A tyrosine on a helix of the target, a bacterial YlbF family regulator, is the landmark of this site: the starting nanobody surrounds it with framework and CDR3 side chains. All structures and outcomes here come from computation, with nothing measured at the bench.

Target sequence: MLSESHFKNVENAHRELSRRFENLRKARASRDPKGIKRAEMEYYQSLQHLYAAVQDAVADGNPHPR

Starting nanobody: QVQLQESGGGLVQPGGSLRLSCAASGSISSINFMGWYRQAPGKQRELVAAISSDGITNYADSVKGRFTISRDNAKNTVYLQMNSLKPEDTAVYYCTALVLSRARVYWGQGTQVTVSS

This is the structural model for those sequences.
Amino acid sequence: MLSESHFKNVENAHRELSRRFENLRKARASRDPKGIKRAEMEYYQSLQHLYAAVQDAVADGNPHPR
Amino acid sequence: QVQLQESGGGLVQPGGSLRLSCAASGSISSINFMGWYRQAPGKQRELVAAISSDGITNYADSVKGRFTISRDNAKNTVYLQMNSLKPEDTAVYYCTALVLSRARVYWGQGTQVTVSS
Repeated sequence: MLSESHFKNVENAHRELSRRFENLRKARASRDPKGIKRAEMEYYQSLQHLYAAVQDAVADGNPHPR
Repeated sequence: QVQLQESGGGLVQPGGSLRLSCAASGSISSINFMGWYRQAPGKQRELVAAISSDGITNYADSVKGRFTISRDNAKNTVYLQMNSLKPEDTAVYYCTALVLSRARVYWGQGTQVTVSS
């Protein structure tokens, strides 16, 4: 059974990803190329953060090289 | 309980193209993201491309405009079309599936892509 702190970490990372997606949507609506590029990079990094948070929650069962 | 089957790697000349495929089976309705990581010798693993269950795509800056991720929902398969390949794209490419409800990331066994003249 995963601990409450593991679920909170995963949920926090997912919430951040959602916020970054909303920023990307707004940047695309504004048609600012530099703003779009920055928002795309931030969304990309938040997805990597979410992957890492999920893998940390199952450290015992992770079959992949760290 | 997600199984991933990869195909499509190989050796190709610079400027060439490859298409990677990854078929998902098992408890696939709970998958939130599918995508591809790659790892070159001596380097850390990096996210190349991902697609959400809603179809939202995400790419590493180094592959934008050259790589395209797509999904066939009927076959539960994601594809990575890799065009204009460069030697720096040489790596083992891993398919992934992220399932938030189980706090799990599933990984394929990896497929080698080598770009060399």

Numbering is sequential along each chain, not by an antibody scheme. That tyrosine is the target's Tyr51. Each step mutates the reference, meaning the best design so far.

Step 1 changes the binder's Ile56 to Leu, in CDR2, where isoleucine rests against the target's Phe21 and Tyr43. Predicted binding suffers badly. The variant cannot be placed reliably, but since the two residues are isomers, shape is a likelier cause than hydrophobicity.

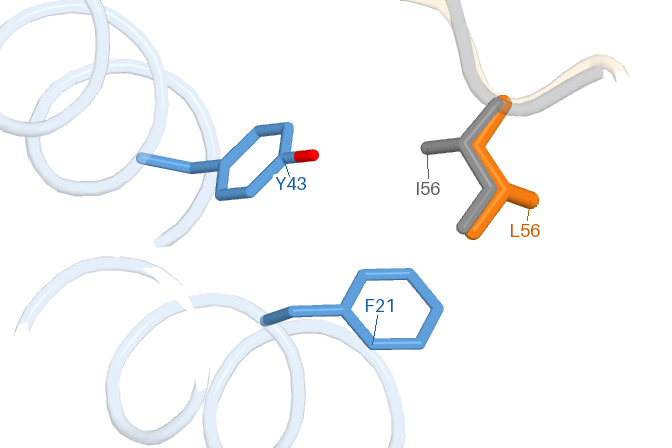
Ile56 to Leu overlaid on the earlier pose near Phe21 and Tyr43, with the old side chain gray, the new one orange and target residues blue. Throughout, dashed lines are the polar contacts of just the one model drawn; the text goes by what most predictions agree on, which may be fewer bonds.

Step 2 takes Phe33 to Leu, replacing a CDR1 ring that contacts the target's Leu17 and Leu47. Carrying this mutation, the binder is expected to attach far less firmly. No convincing binding mode emerges; perhaps the smaller side chain cannot bridge those leucines.

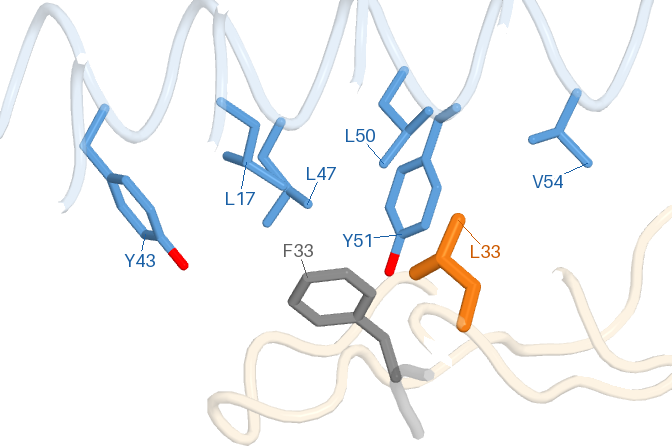
Phe33 to Leu, with target residues including Leu17 and Leu47.

Step 3 mutates Leu98 to Ile, in CDR3, where leucine lies against the target's Leu50 and Tyr51. The modelled interface is much less stable. Its geometry is uncertain, though branching closer to the backbone may spoil the fit beside the helix.

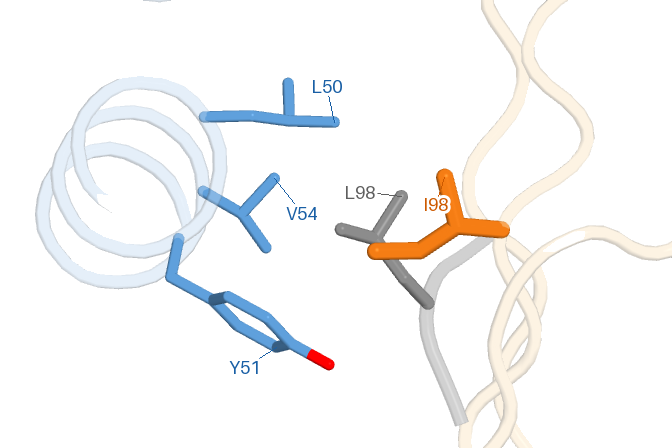
Leu98 to Ile beside the target's Leu50, Tyr51 and Val54.

Step 4 combines Ala50 to Met in CDR2 with Thr96 to Met and Ala103 to Ile in CDR3. Ala50 grazes the target's Leu47, Thr96 packs against and hydrogen-bonds to its Tyr51, and Ala103 touches its Leu2. The computed result is a large loss relative to the reference, still the starting design. Crowding or loss of the threonine hydroxyl could be responsible, but there is no dependable structure and no single mutation can be blamed.

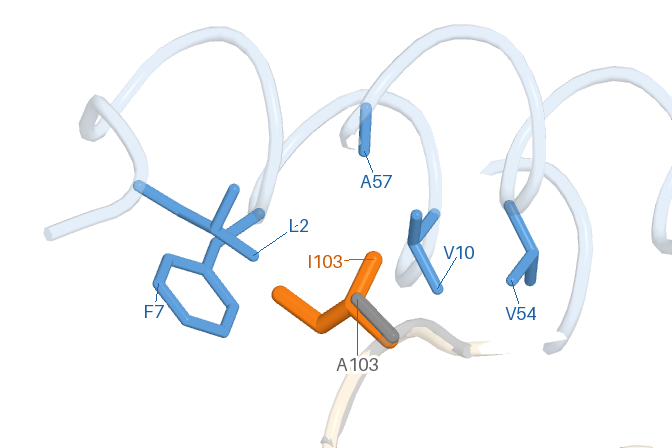
Ala103 to Ile overlaid on the earlier pose, near the target's Leu2, Phe7 and Val54.

Step 5 tries Ala103 to Ile alone, replacing the methyl group next to the target's Leu2. The predicted verdict is improvement, and this variant becomes the reference. Isoleucine keeps Leu2 and also reaches the target's Phe7 and Val54, while the binder's Arg104 loses its packing against target Val58. The larger side chain probably fills a hydrophobic recess that alanine leaves partly empty.

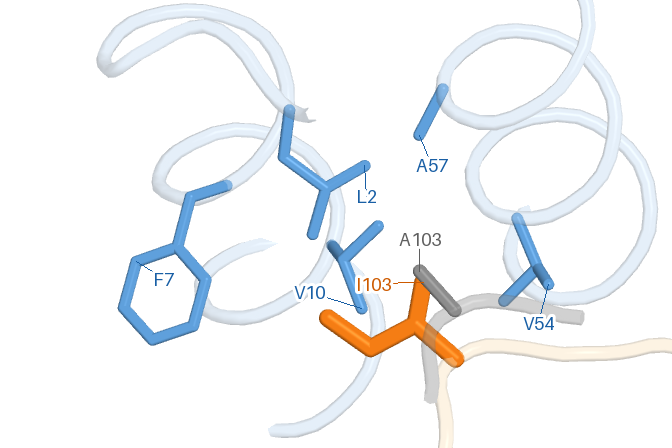
Ala103 to Ile among the target's Leu2, Phe7, Val10 and Val54.

Step 6 changes Leu100 to Ile, at a CDR3 position touching the target's His14 and Leu50. Predicted binding is essentially unaffected, so the reference stays. Isoleucine keeps the same partners, and the binder's Leu98 picks up target Val54. This spot seems to accept either branching pattern.

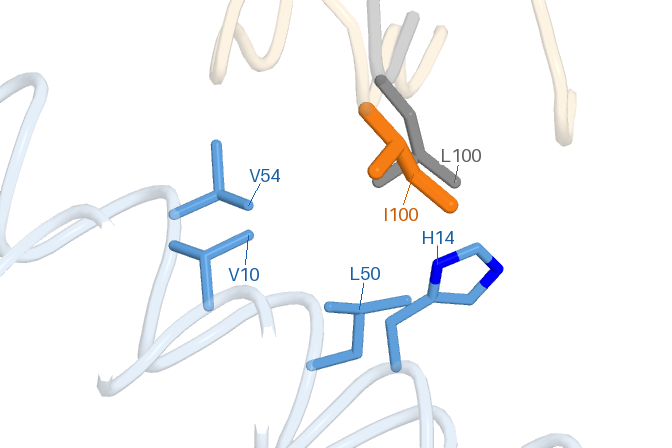
Leu100 to Ile near the target's His14 and Leu50.

Step 7 takes Leu100 to Tyr, again starting from leucine against the target's His14 and Leu50. With tyrosine, the binder is expected to hold on much less firmly. It shifts on the target, and Tyr100 lands against target Tyr44. The hydrogen bond from Thr96 to target Tyr51 disappears, as does the packing of Ile103 against target Leu2 and Phe7. The ring is probably too bulky for the original niche.

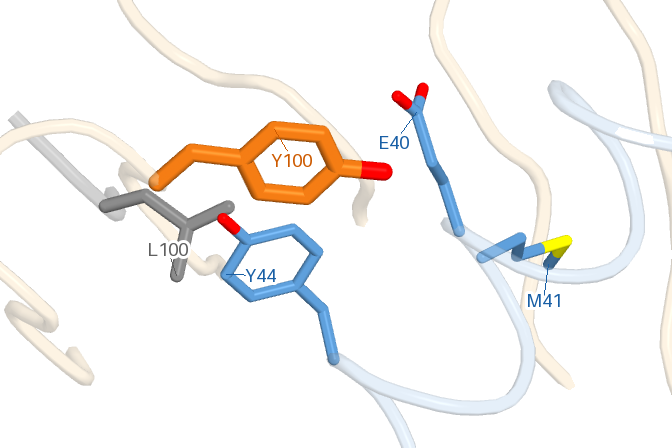
Leu100 to Tyr, with the old binder overlaid on the new pose, near the target's Glu40, Met41 and Tyr44.

Step 8 mutates Leu98 to Gly, at the CDR3 contact with the target's Leu50 and Tyr51. The interface is predicted to be far less stable, with no settled arrangement. Glycine removes the packing side chain and frees the backbone, and either could matter.

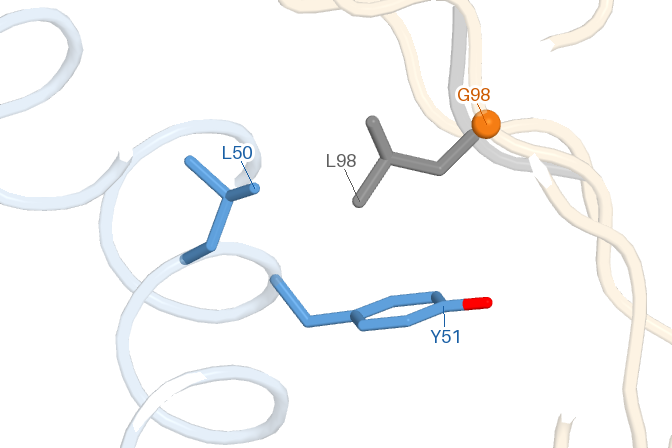
Leu98 to Gly overlaid on the earlier pose, beside the target's Leu50 and Tyr51.

Step 9 brings together Ile56 to Phe, Thr96 to Met and Val105 to Tyr. Ile56 meets the target's Phe21 and Tyr43, Thr96 bonds to its Tyr51, and Val105, in CDR3, touches its Tyr51, Val54 and Gln55. Computed binding falls far below the reference, and the new contacts are unresolved. Thr96 to Met, shared with step 4, is a suspect because it removes the hydroxyl, but it is not tested alone.

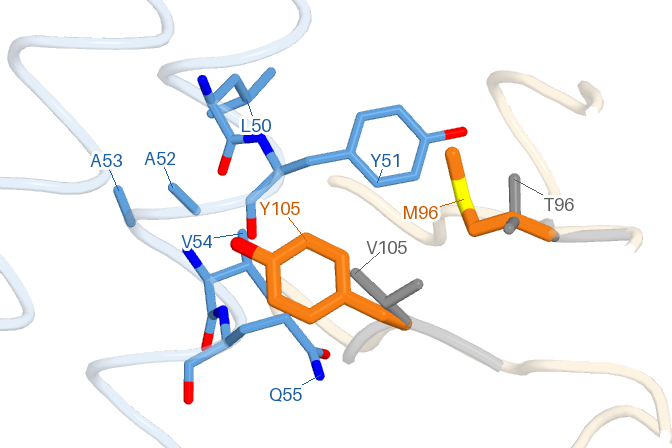
Val105 to Tyr and Thr96 to Met overlaid on the earlier pose, near the target's Tyr51, Val54 and Gln55.

Step 10 changes Asn58 to Pro, in CDR2, where asparagine lies against the target's Tyr43 and Tyr44. The prediction is improved binding, so Pro58 joins Ile103 in the reference. Proline keeps those tyrosines, and the binder's Asp61 gains contact with target Met41. Its nonpolar ring plausibly suits aromatic faces better than an amide does, and may also steady the backbone.

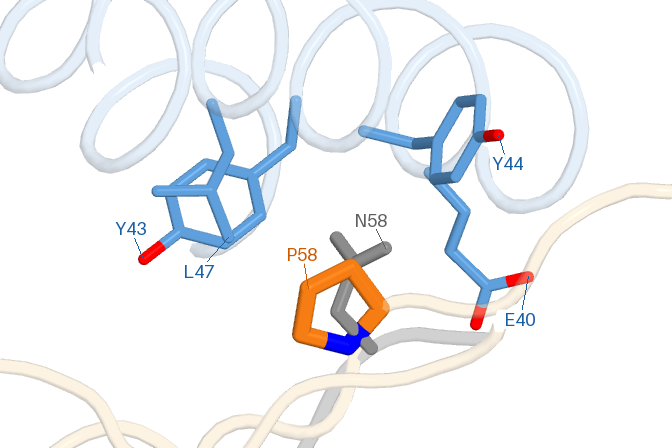
Asn58 to Pro beside the target's Tyr43 and Tyr44.

Step 11 combines Phe33 to Trp, Ser52 to Val and Val105 to Met. Phe33 sits on the target's Leu17 and Leu47, Ser52 in CDR2 brushes its Tyr43, and Val105 meets its Tyr51, Val54 and Gln55. Modelled binding deteriorates sharply, leaving no trustworthy complex. Every replacement adds bulk, so crowding is plausible, though its location is unknown.

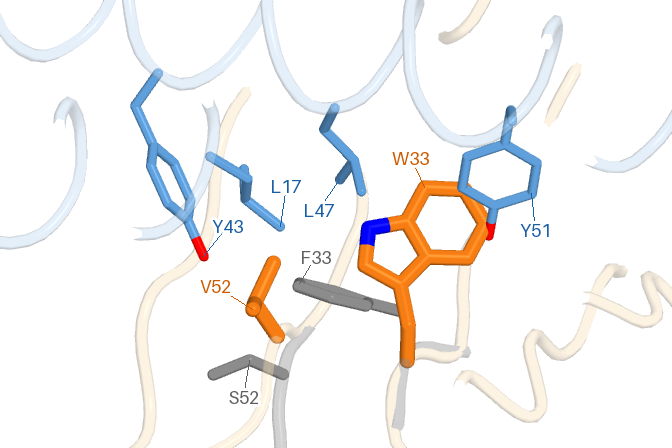
Phe33 to Trp and Ser52 to Val overlaid on the earlier pose, near the target's Leu17, Tyr43 and Leu47.

Step 12 makes Pro58 to Phe and Tyr59 to Val in CDR2, plus Arg104 to Ser in CDR3. Pro58 rests on the target's Tyr43 and Tyr44, while Tyr59 only skims its Tyr44, and Arg104 its Val54 and Val58. This binder is expected to attach far more weakly, and its position is unclear. Losing the proline may contribute, but the effects cannot be separated.

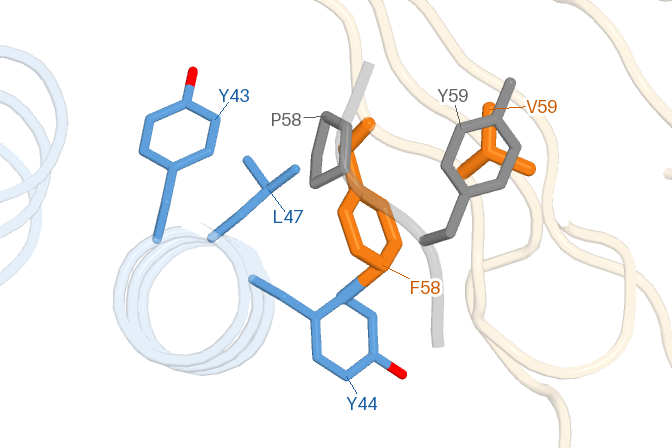
Pro58 to Phe and Tyr59 to Val near the target's Tyr43, Tyr44 and Leu47.

Step 13 takes Arg104 to Met, where arginine makes only glancing contact with the target's Val54 and Val58. The modelled interface is about as stable as before, and the reference keeps arginine. Methionine is just as peripheral, suggesting that the charge contributes little here.

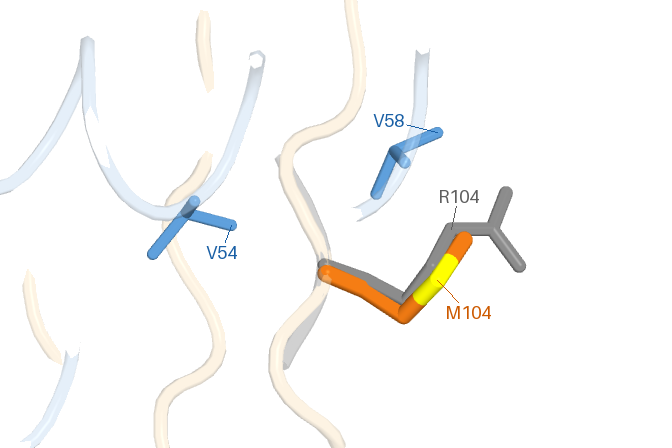
Arg104 to Met near the target's Val54 and Val58.

Step 14 revisits Leu98 to Ile in the current reference, where leucine touches the target's Leu50, Tyr51 and Val54. The result is a large predicted loss. Isoleucine keeps Leu50 and Tyr51 but misses Val54. The binder's Phe33, Asp54 and Ile56 gain contacts with target Leu50, Phe21 and Leu24, respectively, without compensating. Together with steps 3 and 8, this suggests that leucine's particular shape matters.

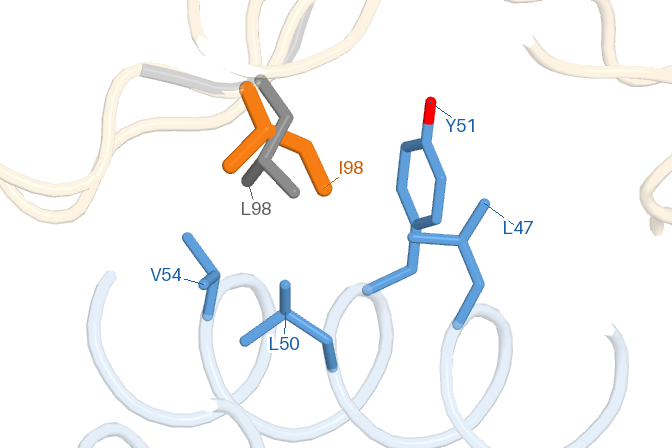
Leu98 to Ile with the target's Leu47, Leu50, Tyr51 and Val54.

Step 15 tries Ile56 to Phe alone, at the contact with the target's Phe21 and Tyr43. The computed verdict is no real change, and the reference stands. The ring keeps Phe21 but gives up Tyr43, perhaps an even trade. Given step 1, this position apparently responds to shape more than size.

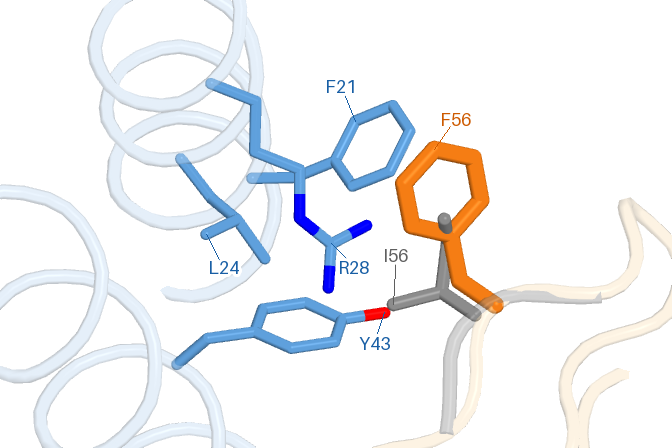
Ile56 to Phe near the target's Phe21, Leu24, Arg28 and Tyr43.

Step 16 combines Ile56 to Phe, Thr57 to Pro and Val105 to Leu. Ile56 touches the target's Phe21 and Tyr43, its CDR2 neighbour Thr57 has no consistent partner, and Val105 meets the target's Tyr51, Val54 and Gln55. Predicted binding improves, and all three mutations are kept. Phe56 now lies against target Leu24 and Arg28, Pro57 still lacks a stable contact, and Leu105 retains Tyr51 and Gln55. The binder's Asp61 leaves target Met41. These contacts do not clearly explain the gain; proline might help orient Phe56, but the credit belongs to the combination.

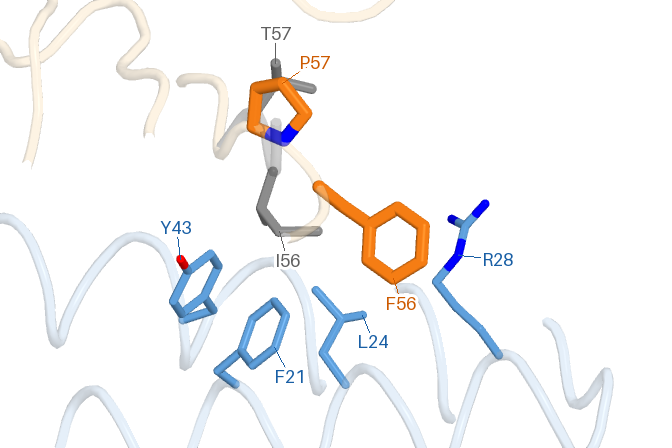
Ile56 to Phe and Thr57 to Pro near the target's Phe21, Leu24, Arg28 and Tyr43.

The best design overall carries Phe56, Pro57, Pro58, Ile103 and Leu105. Its modelled interface is well defined, and it is predicted to bind far better than the start.

Final sequence: QVQLQESGGGLVQPGGSLRLSCAASGSISSINFMGWYRQAPGKQRELVAAISSDGFPPYADSVKGRFTISRDNAKNTVYLQMNSLKPEDTAVYYCTALVLSRIRLYWGQGTQVTVSS

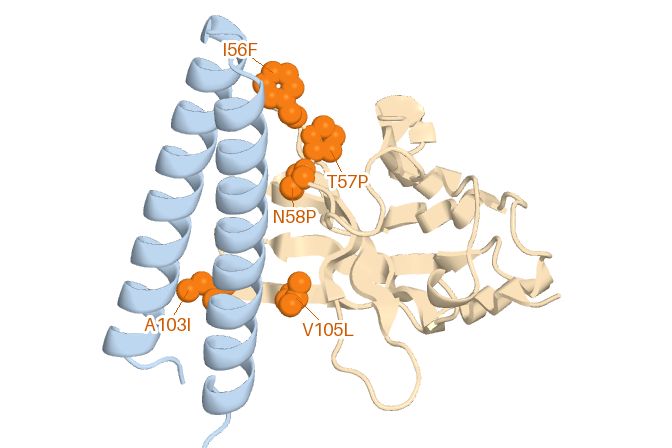
The whole final complex, with the target pale blue, the binder pale orange and side chains that differ from the start as orange spheres.

For this target, the predictions favor a closely fitted hydrophobic surface. Around target Tyr51, that means the binder's Tyr37, Thr96 with its hydrogen bond, and specifically leucine at 98. They also favor phenylalanine at binder position 33, leucine or isoleucine at 100, isoleucine at 103 for the patch around target Phe7, and proline at 58 against target Tyr43 and Tyr44. Phe56, Pro57 and Leu105 are supported as a set, while position 104 looks peripheral.

The framework adds polar contacts that no step tests: a backbone hydrogen bond from binder Leu47 to target Tyr44, a salt bridge from Lys64 to target Glu40, and a hydrogen bond from Trp107 to target Gln55. On the binder, the predictions argue against leucine at 33 or 56, isoleucine or glycine at 98, tyrosine at 100 and, more tentatively, methionine at 96.